# An antibody Fv against a GCN5 acetyltransferase

The target was the N-acetyltransferase GCN5 from Salinisphaera hydrothermalis.

Target sequence: MPGDQTVSITRVPAAERALIHDLYPTYIEAMSAFVSVPTTADGALRFDPAWQEPHHHPYAIRCGQHLAGFALLRPAAADTGIHDMGQFFVRPEYRRAGVGERAARLCLAAHPGHWQIRVLLNNQPALSFWEHVIAAATGGTYTATQEFDEDLRMQFFRFAC

Starting Fv: VH: DVHLQESGPGLVKPSQSLSLTCYVTGYPIKRIFDATWIRQFPGNKLEWMGYILDSGRTNYNPSLKNRISITRDTSKNQFFLKLNSVTAEDTASYYCAAELNDKKNPVEYWGQGTTLTVSS VL: QIVLTQSPAIMSASPGEKVTLTCSASSTSRRSYLYWYQQKPGSSPKLWIYSAKDRESGVPARFSGSGSGTSYSLTISSLEAEDGASYFCHQFHNKVRTFGGGTKLEIK

Predicted starting complex, target first:
């Protein structure tokens, strides 16, 4: 798998949502190390608000022509204008050569303004990744607080870019 | 060795305020993810009262919202509960509990509890 | 506000028996974020089961949690004398925590 190819994000239309749905089992396997997640038959349908609700932006992440993952951006709360990274996933075989970082930067650049990114406190790799990405994107100007998201213990990064 | 210990007056008269202190040793409270007060009534019913996060942000049980305050003092390594306008129905054992913010998995630490009686 | 209803309030059973404690939530569709606490007389409650089914560290394998939506249970596959305690279900939803009324399990 080439690590030097161009990383891109492309909006996935509703007619092509199967592209993201097909990655759901791999995403859930990765998340199961940190949180108890549903394994029901309607599992991938949990992503469908990305095509049904306003101000959601479902992206495919590609490395060259290859599907490397997805980013399902959403609003942090209704009518706030604050962006939330939602679900961000890079397939294991593409987790090198900065593919995740380049994809994350493309998402931030596509949606300027105020941001919130929520990360499970027990997910140390994700905490390190997002702190690095956010620090680079903001010149170190961000806040990081620990808050409940439902019963999940999260780090909330908040910044503008 | 994280240890929590509740301390308070034991007895409070109706209409007054109760004030409890949670003494924390073995860990700086500025690194606690959340600090929580729970009470247990005669008859064993448990009631969550509220929490304070490491950011200082609080959230309270709606049934207590207008009379509860949870605060902390990081220099003393203590957090506090104040409950105003108490009645006999506030008689309970009061517990403080904490969740550390740098744990891989959630681990709760609880104090031993302290009994508070509201009586004239 | 979620109401958690536990039944029975008091249960008595002998070592070796299988026991099942139940917890009903008033809300019909929520994540399986139900917790179980064990409390022995004279001690503070201890987290026992989280995420409806996952045992906390040190909890014996004879304990299992199950359920989703509005109906949850805690099962002890083969009761031991040390299991005598009060058991509370607990749910954390929309930043509010609630506890069930508890089930006191007495060992015969």

Residues are numbered sequentially along each chain, and those not marked heavy or light belong to the target. All structures and binding changes here came from computer prediction, with nothing measured at the bench.

The starting design sat across the Q146 to F148 strand, the loop carrying D151, and the following strand at L152 and R153. Heavy F33 lay against L121, Q146, E147, F148 and R153, while heavy D34, Y51 and L53 and light F92 gathered around F148. Heavy R57 formed a salt bridge with E147, as did heavy E99 with R153. Light Y33, Y35 and F92 met D151.

Each trial made one or two swaps in the template, the best design up to that point, and was compared with it.

## Heavy CDR3 and light CDR1

Trial 1 swapped heavy K104->Q, for a predicted loss of affinity. The lysine had only grazed N122, yet with neutral glutamine the Fv could not be placed reliably on the target. So faint a contact did not explain the result.

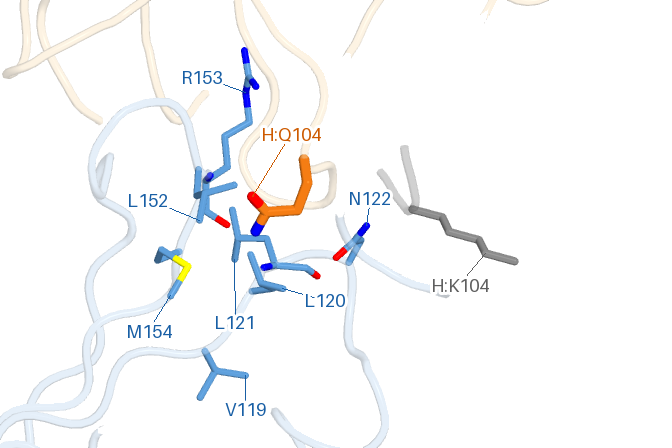
Heavy K104->Q overlaid on the template's pose near L121, N122 and R153, with the old side chain gray, the new one orange and target residues blue. Here and below, any dashes link polar atoms that lie close in one sampled model; some don't hold up in repeat predictions, and the text doesn't count them.

Trial 2, light Y33->N, was expected to enhance affinity. Tyrosine had simply rested against D151, whereas asparagine kept that contact and added a hydrogen bond. A short amide probably suited this acidic loop better than a bulky ring. Elsewhere, the backbone of heavy K103 bonded to R153, and light R30 gained a salt bridge with D149 while also nearing the like-charged R118. This design became the template.

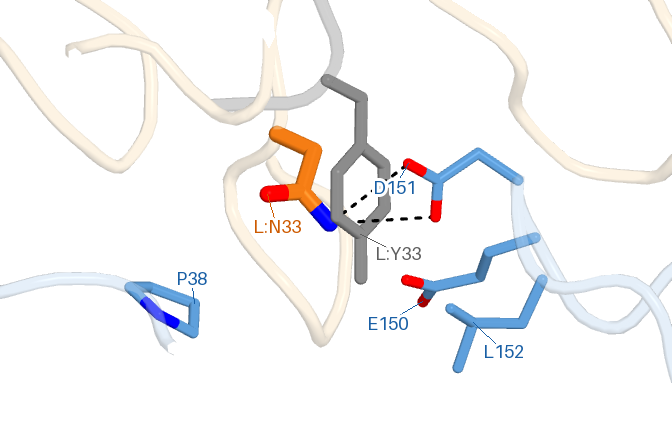
Light Y33->N beside P38, E150, D151 and L152.

Trial 3 repeated heavy K104->Q on the new template and again gave a predicted loss. Here the lysine had hydrogen-bonded to the backbone of S32 and lain along A33, F34 and V35. Glutamine met N122 instead, and light R30 lost its salt bridge with D149. Lysine's reach or charge may have mattered, and it was retained.

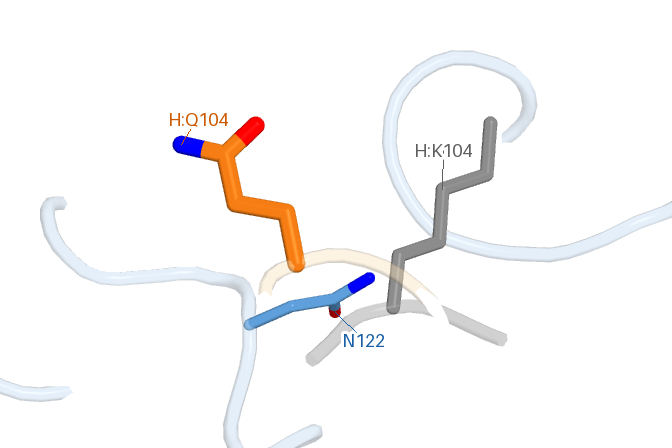
Heavy K104->Q near N122, with the old binder overlaid on the new pose.

In trial 4, heavy N101->F left predicted affinity about the same. Asparagine had brushed L121, and the ring settled against both L121 and N122. Heavy F33 lost its contact with E147, however, which may have offset the added surface. The template was unchanged.

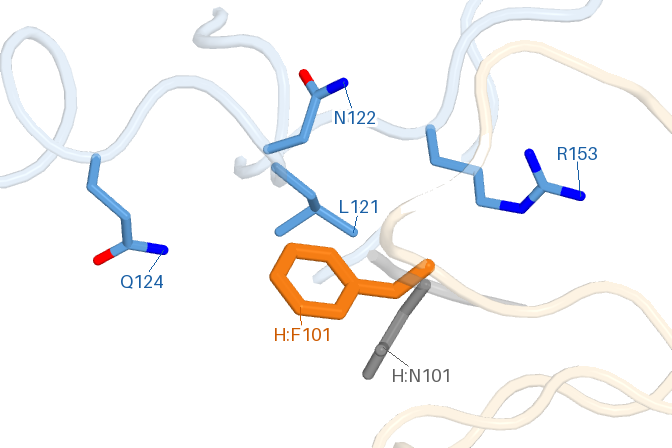
Heavy N101->F among L121, N122, Q124 and R153.

## The Q146 strand and the D151 loop

Trial 5 made heavy D54->Q and brought a predicted gain. Aspartate had hardly reached Q146, but glutamine lay against it and hydrogen-bonded to its backbone. The longer, neutral amide can donate a hydrogen bond, which a carboxylate cannot, and it plausibly sat more easily beside a strand carrying acidic E147.

The pose shifted, bringing heavy S55 against T145 and E147, and light R97 near the like-charged R153. Heavy D34 left F148, heavy K104 left F34, and heavy K103 lost its bond to R153. The swap was carried forward alongside light N33.

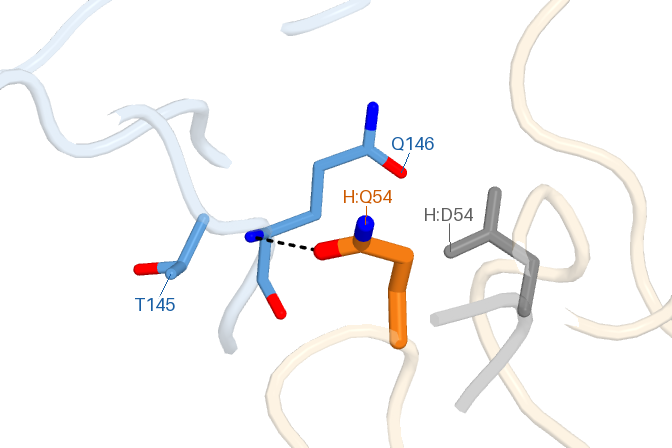
Heavy D54->Q next to T145 and Q146.

Trial 6 combined heavy N105->Y with light F92->K, and the predicted loss was large. Heavy N105 had made no lasting contact, and tyrosine only skimmed R153. Light F92 had covered F148 and D151, whereas lysine scarcely met D151 and left F148. The pose moved, breaking the heavy Q54 backbone bond and a salt bridge between light R30 and E150. Removing nonpolar cover from F148 was a plausible cause, though neither swap was tested alone.

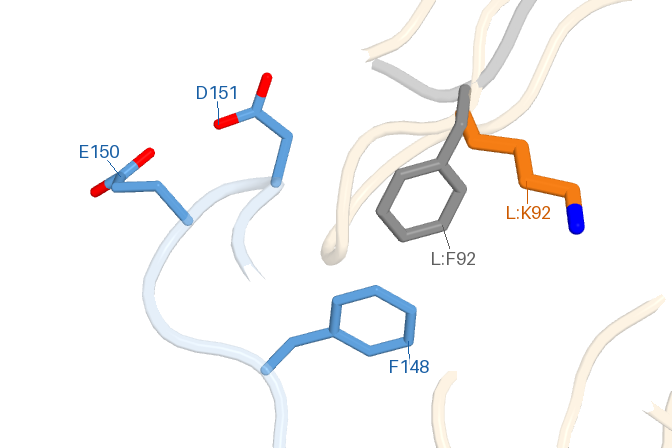
Light F92->K beside F148, E150 and D151.

Heavy Q54->L and light R31->T, paired in trial 7, were expected to reduce affinity sharply. No dependable binding pose emerged. Leucine's side chain could not make glutamine's bond to the Q146 backbone. Threonine lacked the length and charge with which arginine had touched L152 and formed a salt bridge with D151. Either change could have been responsible.

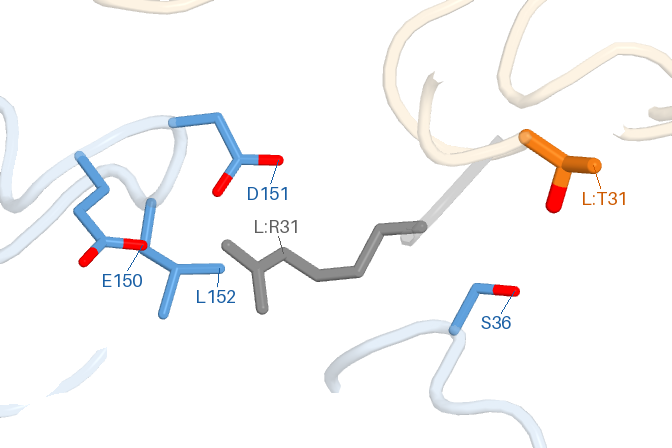
Light R31->T overlaid on the template's pose near S36, E150, D151 and L152.

Trial 8 joined heavy Q54->S to the reversal light N33->Y, with a predicted loss. Serine still hydrogen-bonded to Q146, but heavy L53 came away from E147, and heavy S55 from T145 and E147. Tyrosine gave up the hydrogen bond to D151, resting against it and S36 while bonding to the S36 backbone. The new bonds apparently did not make up for the looser fit, and both amides stayed.

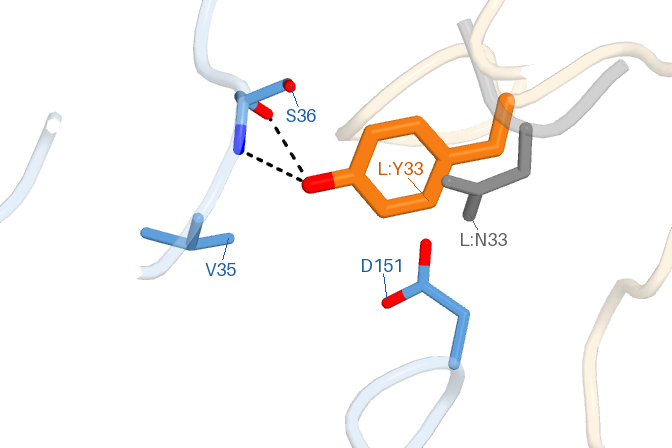
Light N33->Y near V35, S36 and D151.

For trial 9, heavy S55->I with light N33->L, the prediction was a large loss. The complex could not be modelled with confidence. Heavy S55 had nestled against T145 and E147, hydrogen-bonding to E147 and pairing backbone to backbone with Q146, while light N33 had bonded to D151. Both swaps put hydrocarbon where a polar group had found a partner, and this trial could not separate their effects.

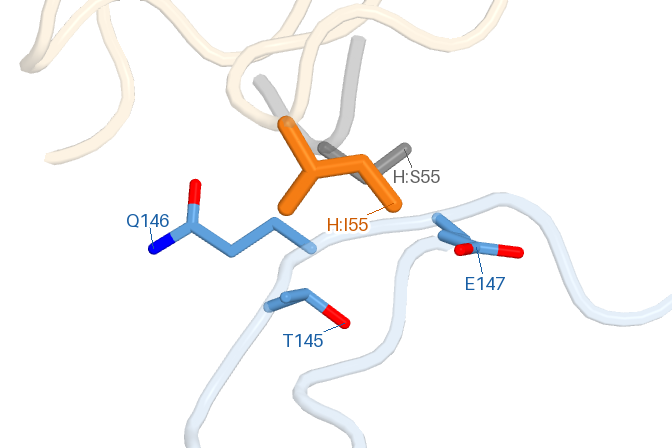
Heavy S55->I overlaid on the template's pose along T145, Q146 and E147.

Trial 10 introduced heavy S55->K and light R31->W, and predicted affinity fell steeply. The Fv had no well-defined placement. Lysine might in principle have paired with E147, but it was much longer than the serine that had fitted against the strand. Tryptophan removed the salt bridge to D151 and added a broad, rigid ring. Crowding at either site was possible.

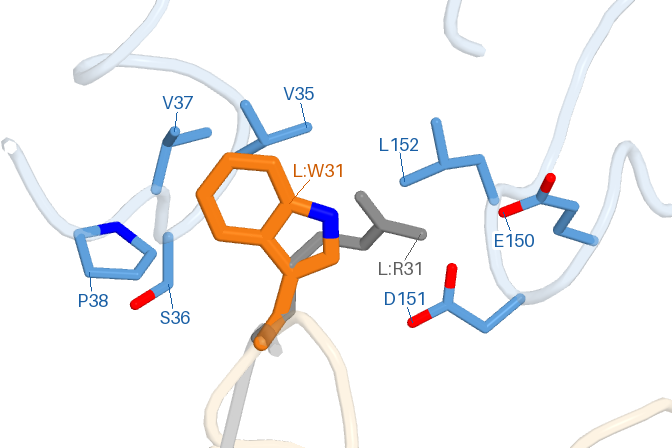
Light R31->W overlaid on the template's pose between V35 to P38 and E150 to L152.

## Heavy CDR2 at E147 and F148

Trial 11 changed heavy Y51->I alone, for a large predicted loss. Isoleucine still touched F148, as tyrosine had, but the pose shifted. Heavy F33 and L53 left E147, and heavy Q54 lost its bond to the Q146 backbone. New contacts from light N33 to D151 and light D54 to S36 did not compensate. The flat ring probably helped hold the heavy loops in register with the strand, which a branched side chain failed to do.

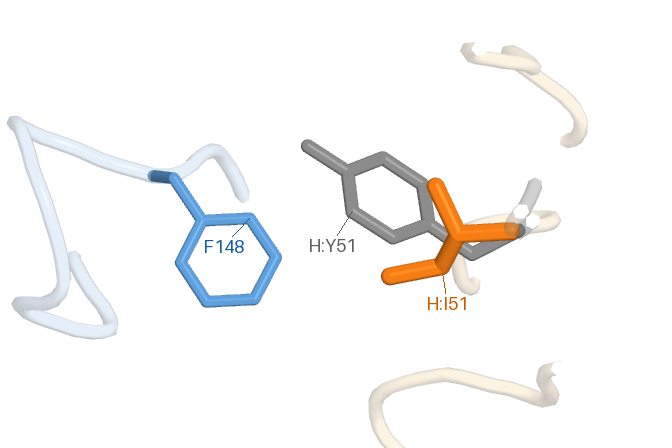
Heavy Y51->I beside F148.

Heavy S55->I by itself, in trial 12, was expected to reduce affinity greatly. As in trial 9, no trustworthy pose was found, so this swap was damaging even with light N33 intact. Isoleucine removed the hydroxyl available to E147, and its branching may have obstructed the close backbone pairing with Q146. A need for a small residue here would also fit the lysine result.

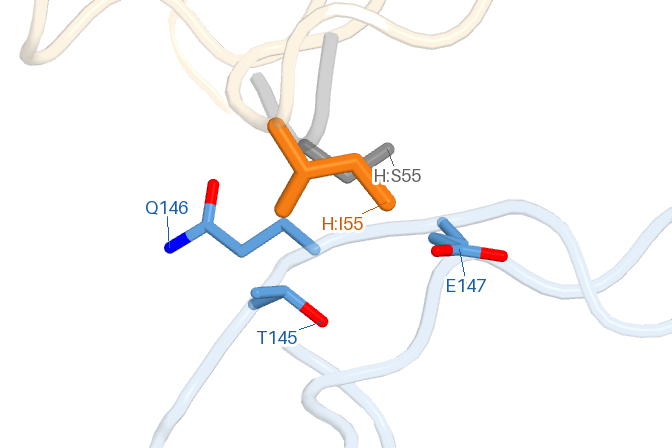
Heavy S55->I overlaid on the template's pose at T145, Q146 and E147.

## The CDR3 loops and light CDR1

Trial 13 tried heavy N101->Y, with no appreciable predicted change. Asparagine had lightly touched L121 and Q146, while tyrosine spread over L121, N122 and R153. As with phenylalanine, there was room for a ring, but the extra contact brought no clear benefit. The template kept asparagine.

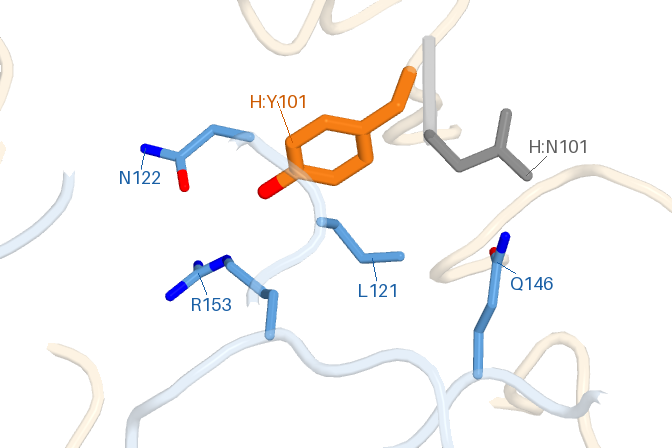
Heavy N101->Y among L121, N122, Q146 and R153.

Trial 14 paired light R30->Q with light F92->I and produced a large predicted loss. Glutamine only grazed E150, where arginine had made a salt bridge. Isoleucine kept contact with D151 but not F148. Light N33 and Y35 gained contacts with D151, yet heavy Q54 lost its backbone bond and heavy S55 left T145 and E147. Either the missing charge or the altered shape could have unseated the heavy chain.

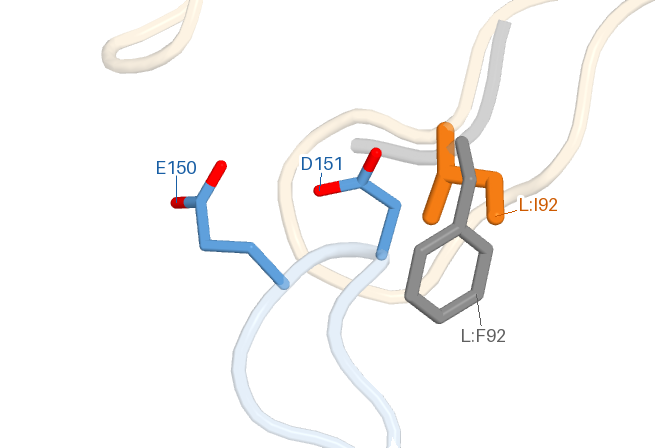
Light F92->I near E150 and D151, with the old binder overlaid on the new pose.

In trial 15, heavy N101->K was expected to reduce affinity. Lysine touched L121 and Q146 as faintly as asparagine had, but the pose shifted. Heavy Q54 left Q146 and heavy L53 left E147, while heavy D34 regained F148 and light R30 paired with D149. Since two large neutral rings had been tolerated, positive charge near R153 seemed a likelier problem than size.

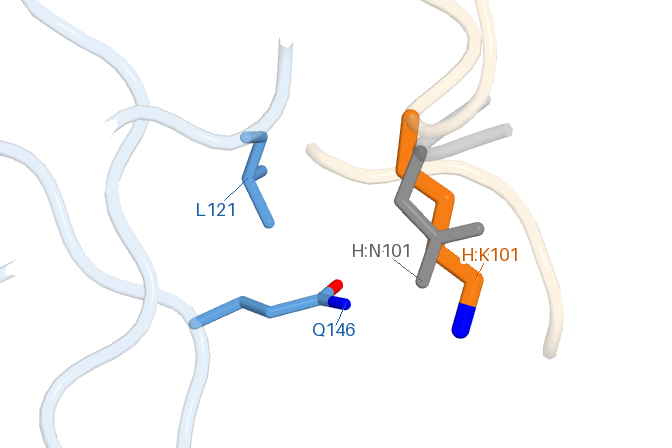
Heavy N101->K near L121 and Q146.

Light R31->Y and light F92->L together gave a predicted gain in trial 16. Tyrosine surrendered arginine's salt bridge with D151 but lay against V35 and L152, nonpolar partners well suited to a ring. Leucine kept both F148 and D151, unlike lysine and isoleucine at that position. Light N33 moved its hydrogen bond to the D151 backbone, and the backbones of light N94 and K95 also bonded to D151. The loop seemed to have settled more snugly into the light chain, though the credit could not be divided. Both swaps entered the template.

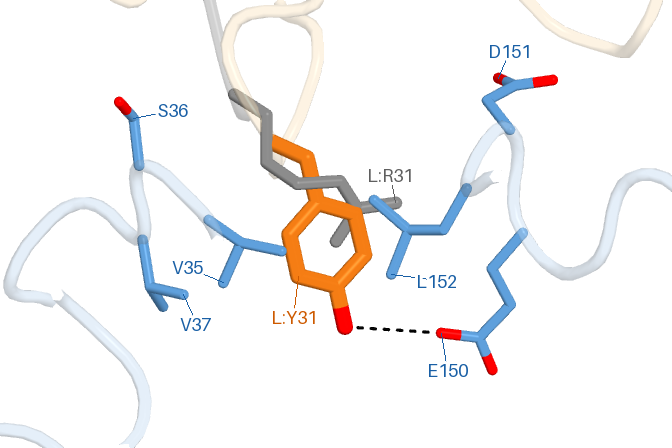
Light R31->Y between V35 to V37 and E150 to L152.

## The surface around R153

Trial 17 made heavy F33->Q and light R97->W, for a large predicted loss. The variant had no convincing pose. Heavy F33 had spanned L121, Q146, E147, F148 and R153, a surface that a narrower, polar glutamine was unlikely to cover. Tryptophan removed the positive charge of light R97 near R153 but added considerable bulk. The lost phenylalanine was a natural suspect, although it was not isolated.

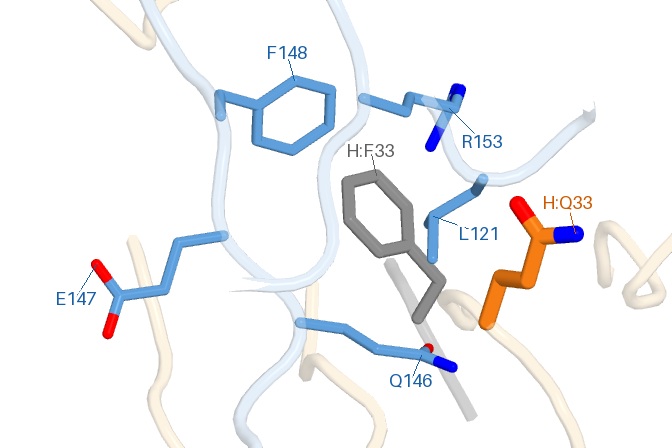
Heavy F33->Q against L121, Q146, E147, F148 and R153.

## What this target wants

The best design came from trial 16 and carried heavy D54->Q with light R31->Y, Y33->N and F92->L. Its predicted binding was far better than the starting design's, and its modelled interface was moderately confident.

Final Fv: VH: DVHLQESGPGLVKPSQSLSLTCYVTGYPIKRIFDATWIRQFPGNKLEWMGYILQSGRTNYNPSLKNRISITRDTSKNQFFLKLNSVTAEDTASYYCAAELNDKKNPVEYWGQGTTLTVSS VL: QIVLTQSPAIMSASPGEKVTLTCSASSTSRYSNLYWYQQKPGSSPKLWIYSAKDRESGVPARFSGSGSGTSYSLTISSLEAEDGASYFCHQLHNKVRTFGGGTKLEIK

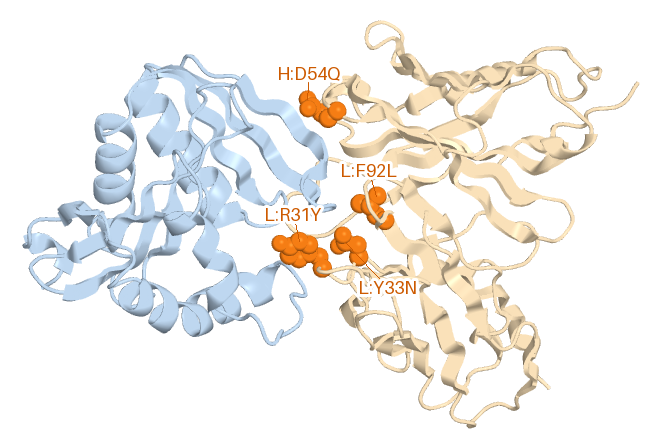
The whole final complex, with the target pale blue, the binder pale orange and side chains that differ from the start as orange spheres.

The predictions favored a close polar fit along T145 to E147. Glutamine at heavy 54 reached the Q146 backbone, and a small serine at heavy 55 paired with the strand. Several predicted losses coincided with this region coming loose, even after swaps made elsewhere. Salt bridges from heavy R57 to E147 and heavy E99 to R153 were present in the first and final designs, but were never tested.

Around F148 they favored nonpolar cover: aromatic rings at heavy 33 and 51, heavy L53, and leucine or phenylalanine at light 92. D151 was best served by hydrogen bonds from light N33 and the light CDR3 backbone, with tyrosine at light 31 against V35 and L152. The ring at heavy 33 and the choices at light 31 and 92 rested on paired swaps, so they were less certain.

The single swaps argued against isoleucine at heavy 51 or 55, lysine at heavy 101 and glutamine at heavy 104. Rings at heavy 101 added contact without a predicted gain. Like charges remained between light R30 and R46 and between light R97 and R153, and neither arginine was ever replaced on its own.